# Shaping an antibody Fv against the thioesterase PaaI

A surface that mixes acidic side chains with nonpolar ones poses a chemical problem: a binder must cover the greasy parts without stranding charges away from water. The site considered here, on the acyl-coenzyme A thioesterase PaaI from Actinomycetota, is such a surface. Every structure and every verdict on binding below comes from computation, not from experiment.

Target: MQRDRASAALGMTVQVDEPGRAVVSMVVRDDMLNGFSITHGGMMFSLADTAFALACNEDDRVTVAAGADITFLKSTTAGQTLTATAVRRVISGRTGLYDVTVTDETGDAVAEFRGRSVITNRA

Starting Fv: VH: EVQLVESGGGLVQPGGSLRLSCAASGFLFWKSVIHWVRQAPGKGLEWVASIQLYFGTTYYADSVKGRFTISADTSKNTAYLQMNSLRAEDTAVYYCARGLQGGVVNDAFAYWGQGTLVTVSS VL: DIQMTQSPSSLSASVGDRVTITCRASQSISSYLAWYQQKPGKAPKLLIYSASTLQSGVPSRFSGSRSGTDFTLTISSLQPEDFATYYCQQAYSPLSTFGQGTKVEIK

The two are predicted to dock like this:
């Protein structure tokens, strides 16, 4: 798997990296805001997707995303620290389901994300 | 089992350059963090550099910043430490290490290689 | 930089003795402190992480504790295989730092 240049450009840091569980944080910058001065939904998706990618690659088998959806629950803005917590819900055959909750610095859920993964035969 | 094997140490003159390698196996290298830690003869441990491979983010001790470059080749499961402008005080055994959690930079170092000796002497 | 001040620099003890080594952080590092054992010619070995959690395979005579920025490694009954040099390490910052080391010698 190649280096994730997009996540690096957004200033993400890994807090937890365990089989089936990952925690990634990001500080919201002014250049991540939409026209209403709240965090752009694409930035929220990127954070959740990064945590999902780390969590679903649990062993030496390469696992790729097959689909994802996000629900935005609470607006956030510049200066806030957002934390994405990804956990495995189930693996059935080669298909995995992972839930990601994005929280603000107070612990409030600001987004929920569901990712579907596929385990490849590549090592 | 997690394995780390350093190579590339040797004798080099002050001002010279040397590239160390850390060959890794037994874990997902591409999303991991690799650290370099050195120990001068008869002295304590000094952290040198780290790379978080998933993001490509690098960290350096002040004593080596601007002279050393940490990098990796994920196709070879190998990390590198390029050491330039070497000084006598860079003489040490160089270890590569991995944390308890492969992708976390702020971690205890659970896995260590055997070390490779770098001697900087005229 | 977070400085780790380790004491004593060396000590002599007999088999069976209780040995205590301390490490002080220059600022709060929460519980993100690790202890290592190193024997001559060998790489360091992780003993304790998160201030007090034993690494797998480490004998229970080793324990760690925290009081604020003061951290303690205790060997409850020193064994012949325990004479070595011990280091603390803060794992709080990406810019990791180690204590100076404590050499434990058997009388």
């Amino acid at each position: 798997m190649q280096r994730d240049r997009a996540s690096a450009a957004l200033g993400m840091t890994v807090q937890v990296d365990e089989p089936g569980r990952a925690v990634v944080s990001m500080v919201v910058r002014d250049d991540m805001l939409n026209g209403f001065s709240i965090t752009h939904g694409g930035m929220m998706f990127s954070l959740a997707d990064t945590a999902f990618a780390l969590a679903c690659n649990e062993d030496d088998r390469v696992t790729v995303a097959a689909g994802a959806d996000i629900t935005f629950l609470k607006s956030t803005t510049a200066g806030q620290t957002l934390t994405a917590t990804a956990v495995r819900r189930v693996i059935s055959g080669r298909t995995g389901l992972y839930d990601v909750t994005v929280t603000d610095e107070t612990g409030d859920a600001v987004a929920e994300f569901r990712g579907r993964s596929v385990i490849t035969n590549r090592a | 089992e997690v394995q780390l094997v350093e190579s590339g140490g040797g004798l080099v003159q002050p001002g010279g350059s040397l590239r160390l390698s850390c060959a890794a196996s037994g874990f997902l290298f591409w999303k991991s963090v690799i650290h370099w830690v050195r120990q001068a003869p008869g002295k304590g441990l000094e952290w040198v550099a780290s790379i978080q491979l998933y993001f490509g983010t690098t960290y350096y001790a002040d004593s080596v910043k601007g002279r050393f470059t940490i990098s990796a080749d994920t196709s070879k499961n190998t990390a590198y430490l390029q050491m330039n402008s070497l000084r006598a005080e860079d003489t040490a055994v160089y270890y590569c290490a991995r944390g308890l959690q492969g992708g976390v930079v702020n971690d205890a170092f659970a896995y260590w290689g055997q070390g490779t000796l770098v001697t900087v002497s005229s | 930089d977070i400085q780790m001040t380790q004491s004593p620099s060396s000590l002599s003890a007999s088999v069976g003795d209780r040995v205590t080594i301390t490490c002080r952080a220059s600022q709060s590092i929460s519980s993100y402190l690790a202890w290592y054992q190193q024997k001559p010619g060998k790489a360091p070995k992780l003993l304790i992480y998160s201030a007090s959690t034993l690494q797998s395979g480490v004998p229970s005579r080793f324990s760690g504790s925290r009081s604020g920025t003061d951290f303690t490694l205790t060997i409850s009954s020193l064994q012949p295989e325990d004479f070595a040099t011990y280091y603390c390490q803060q794992a709080y910052s990406p810019l990791s730092t180690f204590g100076q080391g404590t050499k434990v010698e058997i009388k």

Each chain is numbered sequentially. Binder residues are marked VH or VL, and unmarked residues belong to the target. The starting Fv makes its contacts through the VH loops. Each variant is built on and compared with the reference, the best design so far.

(1) VH Y54F+F55M alters CDR-H2. VH Tyr54 hydrogen-bonds to Asp4 and touches Leu54, while VH Phe55 lies against Ser7, Ala8, Met12, Thr13, Val14 and Thr50. The pair is predicted to be harmless, but is not adopted. VH Phe54 keeps a backbone hydrogen bond to Asp4, and VH Met55 still reaches Ser7, Ala8 and Met12. The tyrosine hydroxyl appears dispensable.

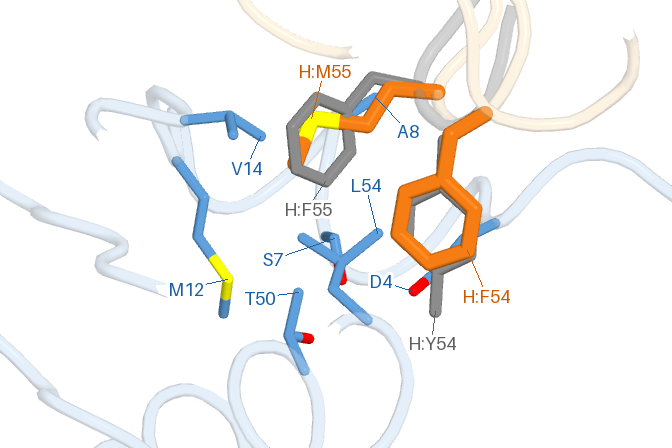
VH Y54F+F55M near Asp4, Met12 and Leu54, with old side chains gray, new ones orange and target residues blue. Throughout, dashed lines are the polar contacts of just the one model drawn; the description keeps to bonds found in a majority of the models.

(2) VH L28K+G103K replaces a CDR-H1 leucine resting on Asn57, Asp59 and Asp60, and a CDR-H3 glycine whose backbone bonds to Asp17. This variant is far less likely to bind, by the model. No reliable complex emerges, so neither lysine can be singled out. Nearby acids evidently do not guarantee a welcome for positive charge.

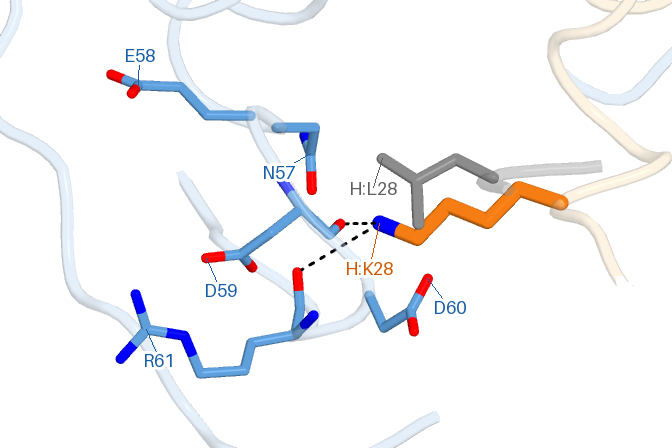
VH L28K beside Asn57, Asp59 and Asp60.

(3) VH G56E adds an acid where CDR-H2 only grazes Arg3. The score is essentially unchanged, and the reference stays. VH Glu56 forms a salt bridge with Arg3, but the cost of shedding water may cancel the attraction.

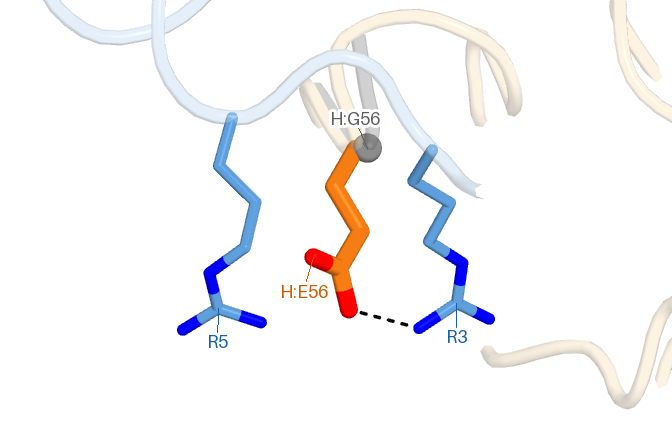
VH G56E near Arg3 and Arg5.

(4) VH L53W+G102R enlarges residues that merely brush Arg3 and Asp17, respectively. The result is a better predicted binder and becomes the reference. VH Trp53 spreads over Met1, Gln2 and Arg3. VH Arg102 forms a salt bridge with Asp17, touches Pro19 and bonds to the Glu58 backbone. These gains apparently outweigh hydrogen bonds lost from VH Tyr54, Gln101 and Gly103, though the credit cannot be divided here.

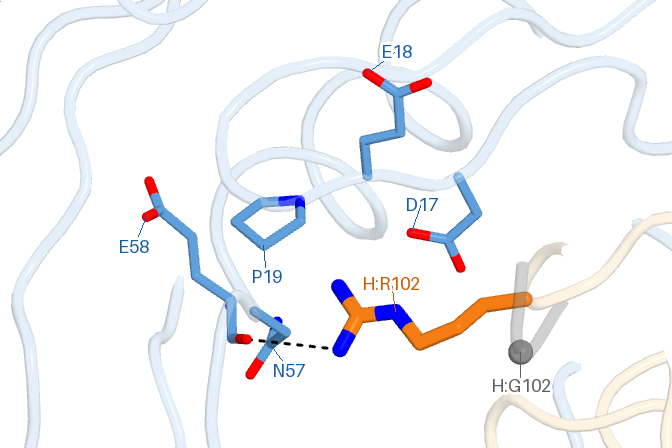
VH G102R among Asp17, Pro19 and Glu58.

(5) VH Y54R replaces the ring that now contacts Met1, Arg3, Asp4 and Leu54. The mutation is computed to be strongly unfavorable. The model finds no convincing placement for the Fv. Plausibly, arginine cannot reproduce the ring's packing and brings positive charge too near Arg3.

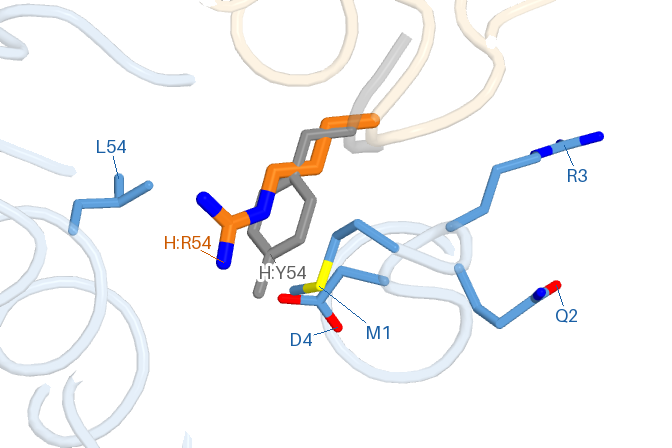
VH Y54R near Met1, Arg3, Asp4 and Leu54.

(6) VH F55W+R102M changes the phenylalanine nestled around Met12 and Val14 and the arginine paired with Asp17. The variant is inferior by the score. VH Trp55 gains Ala8 and Leu54 but leaves Asp4, Met12 and Thr13, while VH Met102 makes only glancing contact. The lost salt bridge is a likely cost, and the larger ring may add another.

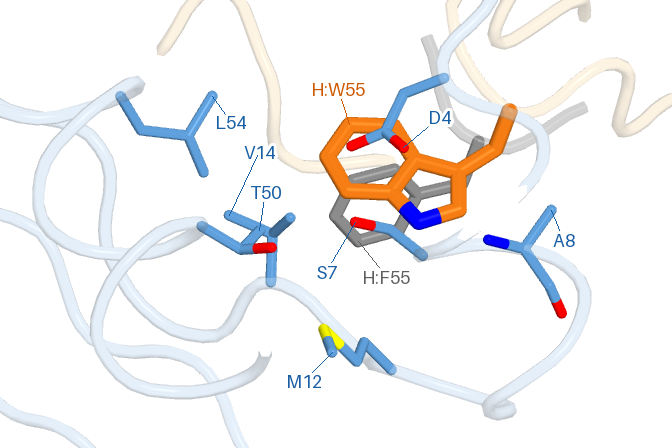
VH F55W among Ser7, Met12, Val14 and Thr50.

(7) VH R102K+V104I makes conservative changes to the arginine bridging Asp17 and Glu58 and to a valine touching Gln15. Together they are predicted to be harmful. VH Ile104 adds contact with Val14, but VH Lys102 touches Asp17 without the salt bridge or the bond to Glu58. Charge alone may not substitute for the broad guanidinium group.

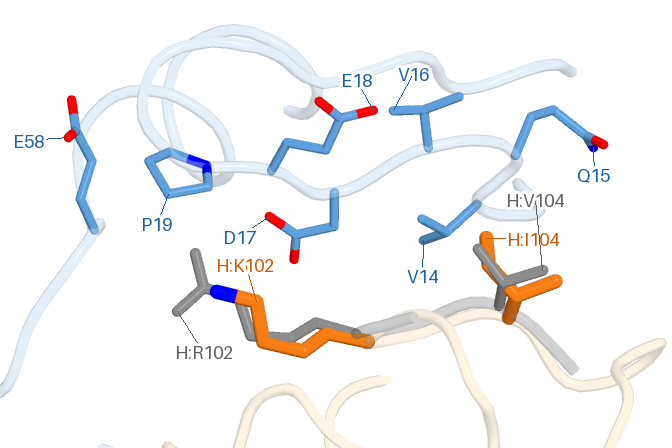
VH R102K+V104I near Val14, Gln15, Asp17 and Glu58.

(8) VH R102H changes only the arginine that engages Asp17, Pro19 and Glu58. This is a poorer predicted binder. VH His102 scarcely reaches Asp17, and restored hydrogen bonds from VH Gln101 and Gly103 do not compensate. Histidine, shorter and mostly neutral, probably lacks both the reach and the charge required.

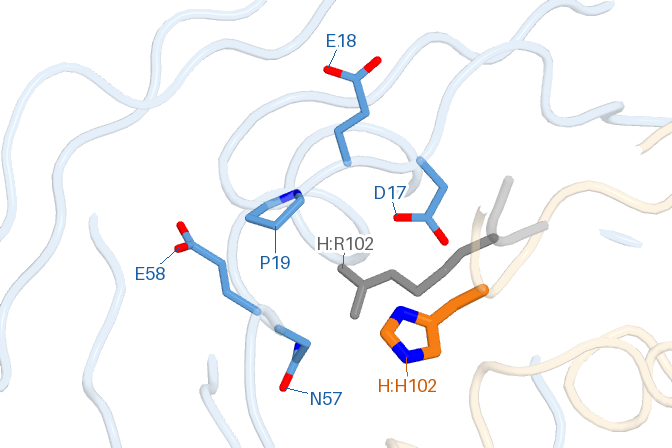
VH R102H near Asp17, Pro19 and Glu58.

(9) VH Y54Q+Q101N replaces the ring between Met1 and Leu54 and shortens a glutamine that just meets Gln15. The model rates the variant less likely to bind. VH Gln54 retains only the backbone bond to Asp4, and VH Asn101 has no persistent partner. Lost ring packing is the likelier cause.

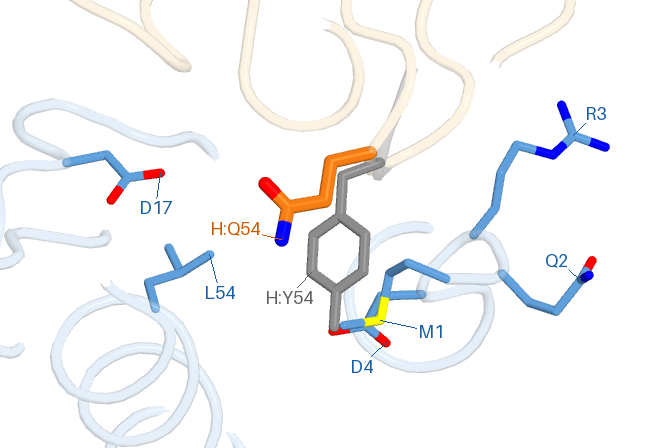
VH Y54Q near Met1, Arg3, Asp4 and Leu54.

(10) VH F55V shrinks the side chain that touches Asp4, Ser7, Met12, Thr13, Val14 and Thr50. The mutation is predicted to be very harmful. No dependable pose remains. Valine, although nonpolar, is presumably too short to fill this hollow.

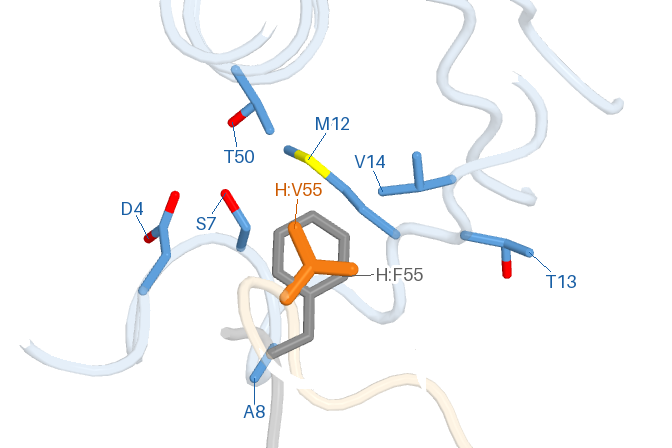
VH F55V among Ser7, Met12, Val14 and Thr50.

(11) VH L28I+Q101R alters the leucine on Asp59 and Asp60 and the glutamine grazing Gln15. The variant is superior by the score and is carried forward. VH Ile28 touches Asp59, VH Arg101 still only grazes Gln15, and VH Arg102 loses its bond to Glu58. These contacts do not explain the gain. Longer-range attraction to the acidic surface is one possibility.

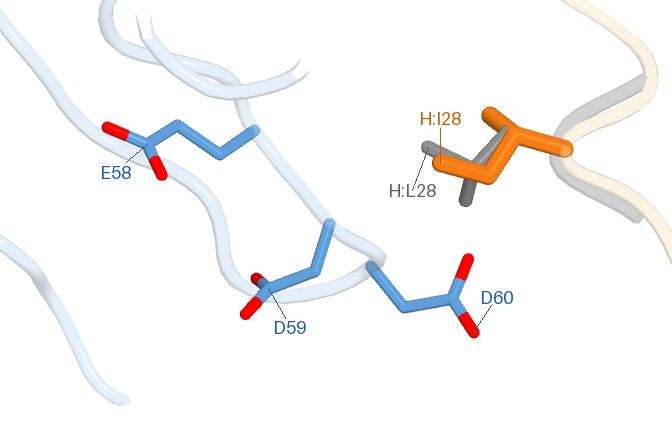
VH L28I beside Glu58, Asp59 and Asp60.

(12) VH I28K+F55L replaces the isoleucine against Asp59 and the phenylalanine in the Met12 hollow. The outcome is a much poorer predicted binder. VH Lys28 bonds to the Asp59 backbone, but VH Leu55 keeps only Met12, Thr13 and Val14. An underfilled hollow could be responsible, although both variants with VH Lys28 fare very badly.

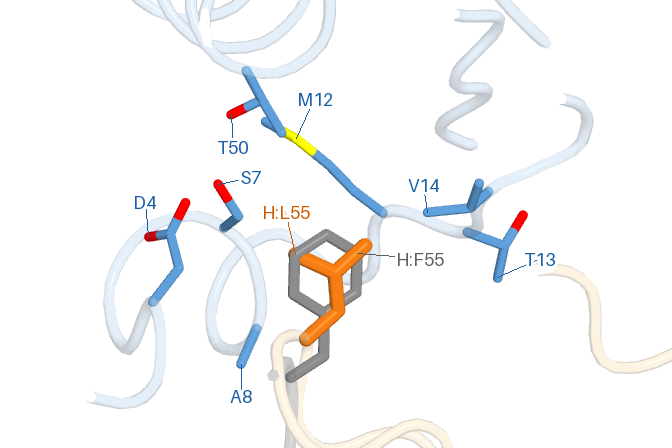
VH F55L among Ser7, Met12, Thr13 and Val14.

(13) VH G103M places a side chain where glycine now barely meets Val14. The mutation is computed to be strongly favorable and enters the reference. VH Met103 packs against Val14, Asp17 and Leu54, and VH Arg102 regains its bond to Glu58. A flexible, uncharged chain probably covers nonpolar surface that glycine leaves open, a job ill suited to the lysine of variant 2.

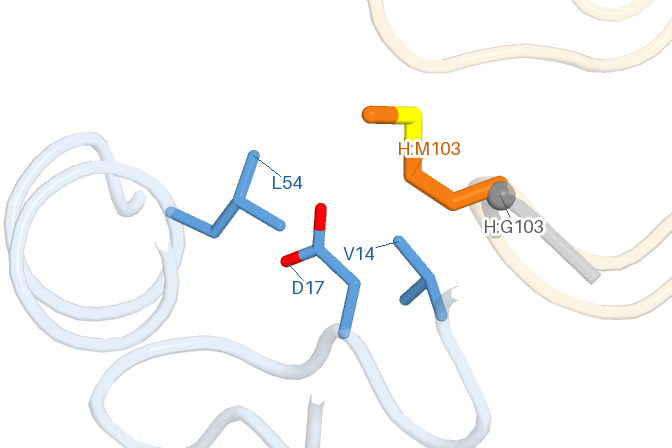
VH G103M near Val14, Asp17 and Leu54.

(14) VH I28L restores the original residue at a position now touching Asp59 and Asp60. The change is predicted to be neutral, so isoleucine stays. VH Leu28 makes the same contacts. This equivalence suggests that VH Q101R supplied the gain in variant 11, though the background now differs.

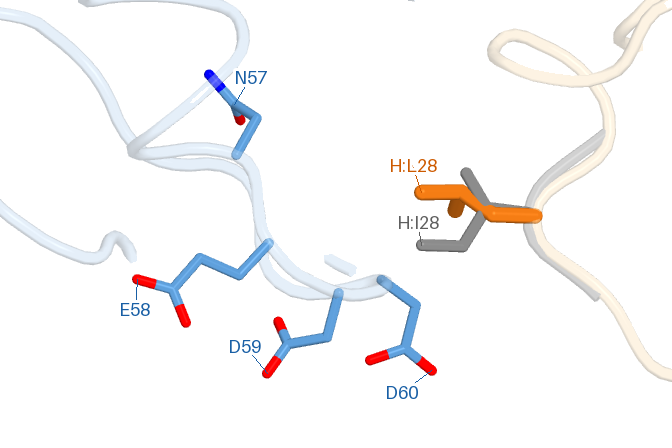
VH I28L beside Asp59 and Asp60.

(15) VH Y54H+F55L replaces the neighboring rings that cover Met1, Arg3, Asp4, Leu54 and the Met12 hollow. By the score, the variant is inferior. VH His54 holds Met1 and Asp4 but loses Arg3 and Leu54, and VH Leu55 touches only Ser7. Thinner packing at either position could account for the decline.

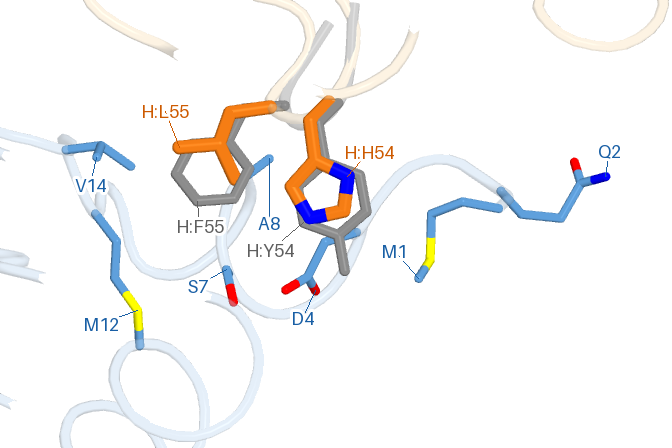
VH Y54H+F55L near Met1, Asp4, Ser7 and Met12.

The best design is therefore variant 13, which carries VH L28I+L53W+Q101R+G102R+G103M and leaves VL unchanged. It is a far better predicted binder than the starting Fv, and its interface is modelled with confidence.

Final Fv: VH: EVQLVESGGGLVQPGGSLRLSCAASGFIFWKSVIHWVRQAPGKGLEWVASIQWYFGTTYYADSVKGRFTISADTSKNTAYLQMNSLRAEDTAVYYCARGLRRMVVNDAFAYWGQGTLVTVSS VL: DIQMTQSPSSLSASVGDRVTITCRASQSISSYLAWYQQKPGKAPKLLIYSASTLQSGVPSRFSGSRSGTDFTLTISSLQPEDFATYYCQQAYSPLSTFGQGTKVEIK

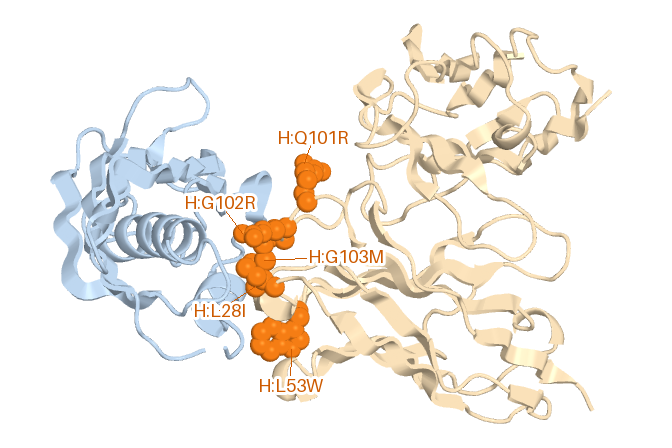
The final complex, with the target pale blue, the binder pale orange and side chains that differ from the start as orange spheres.

Against this target, the predictions favor broad nonpolar packing with precisely placed charge. They favor phenylalanine at VH 55 in the Met12 hollow, with methionine tolerated in one pairing, tyrosine or phenylalanine at VH 54 beside Asp4, and methionine at VH 103 over Val14 and Leu54. Arginine is preferred at VH 102, facing Asp17 and the Glu58 backbone. VH Trp53 and Arg101 belong to improved designs but are never tested alone, and VH 28 accepts leucine or isoleucine. VH Trp30 and Lys31, never varied, also carry the interface, the former against Met1 and Asn57 and the latter in a salt bridge with Asp17.

The predictions disfavor valine at VH 55, arginine at VH 54 and histidine at VH 102. On evidence from paired mutations only, they also discourage leucine or tryptophan at VH 55, glutamine or histidine at VH 54, lysine or methionine at VH 102, and lysine at VH 28 or 103.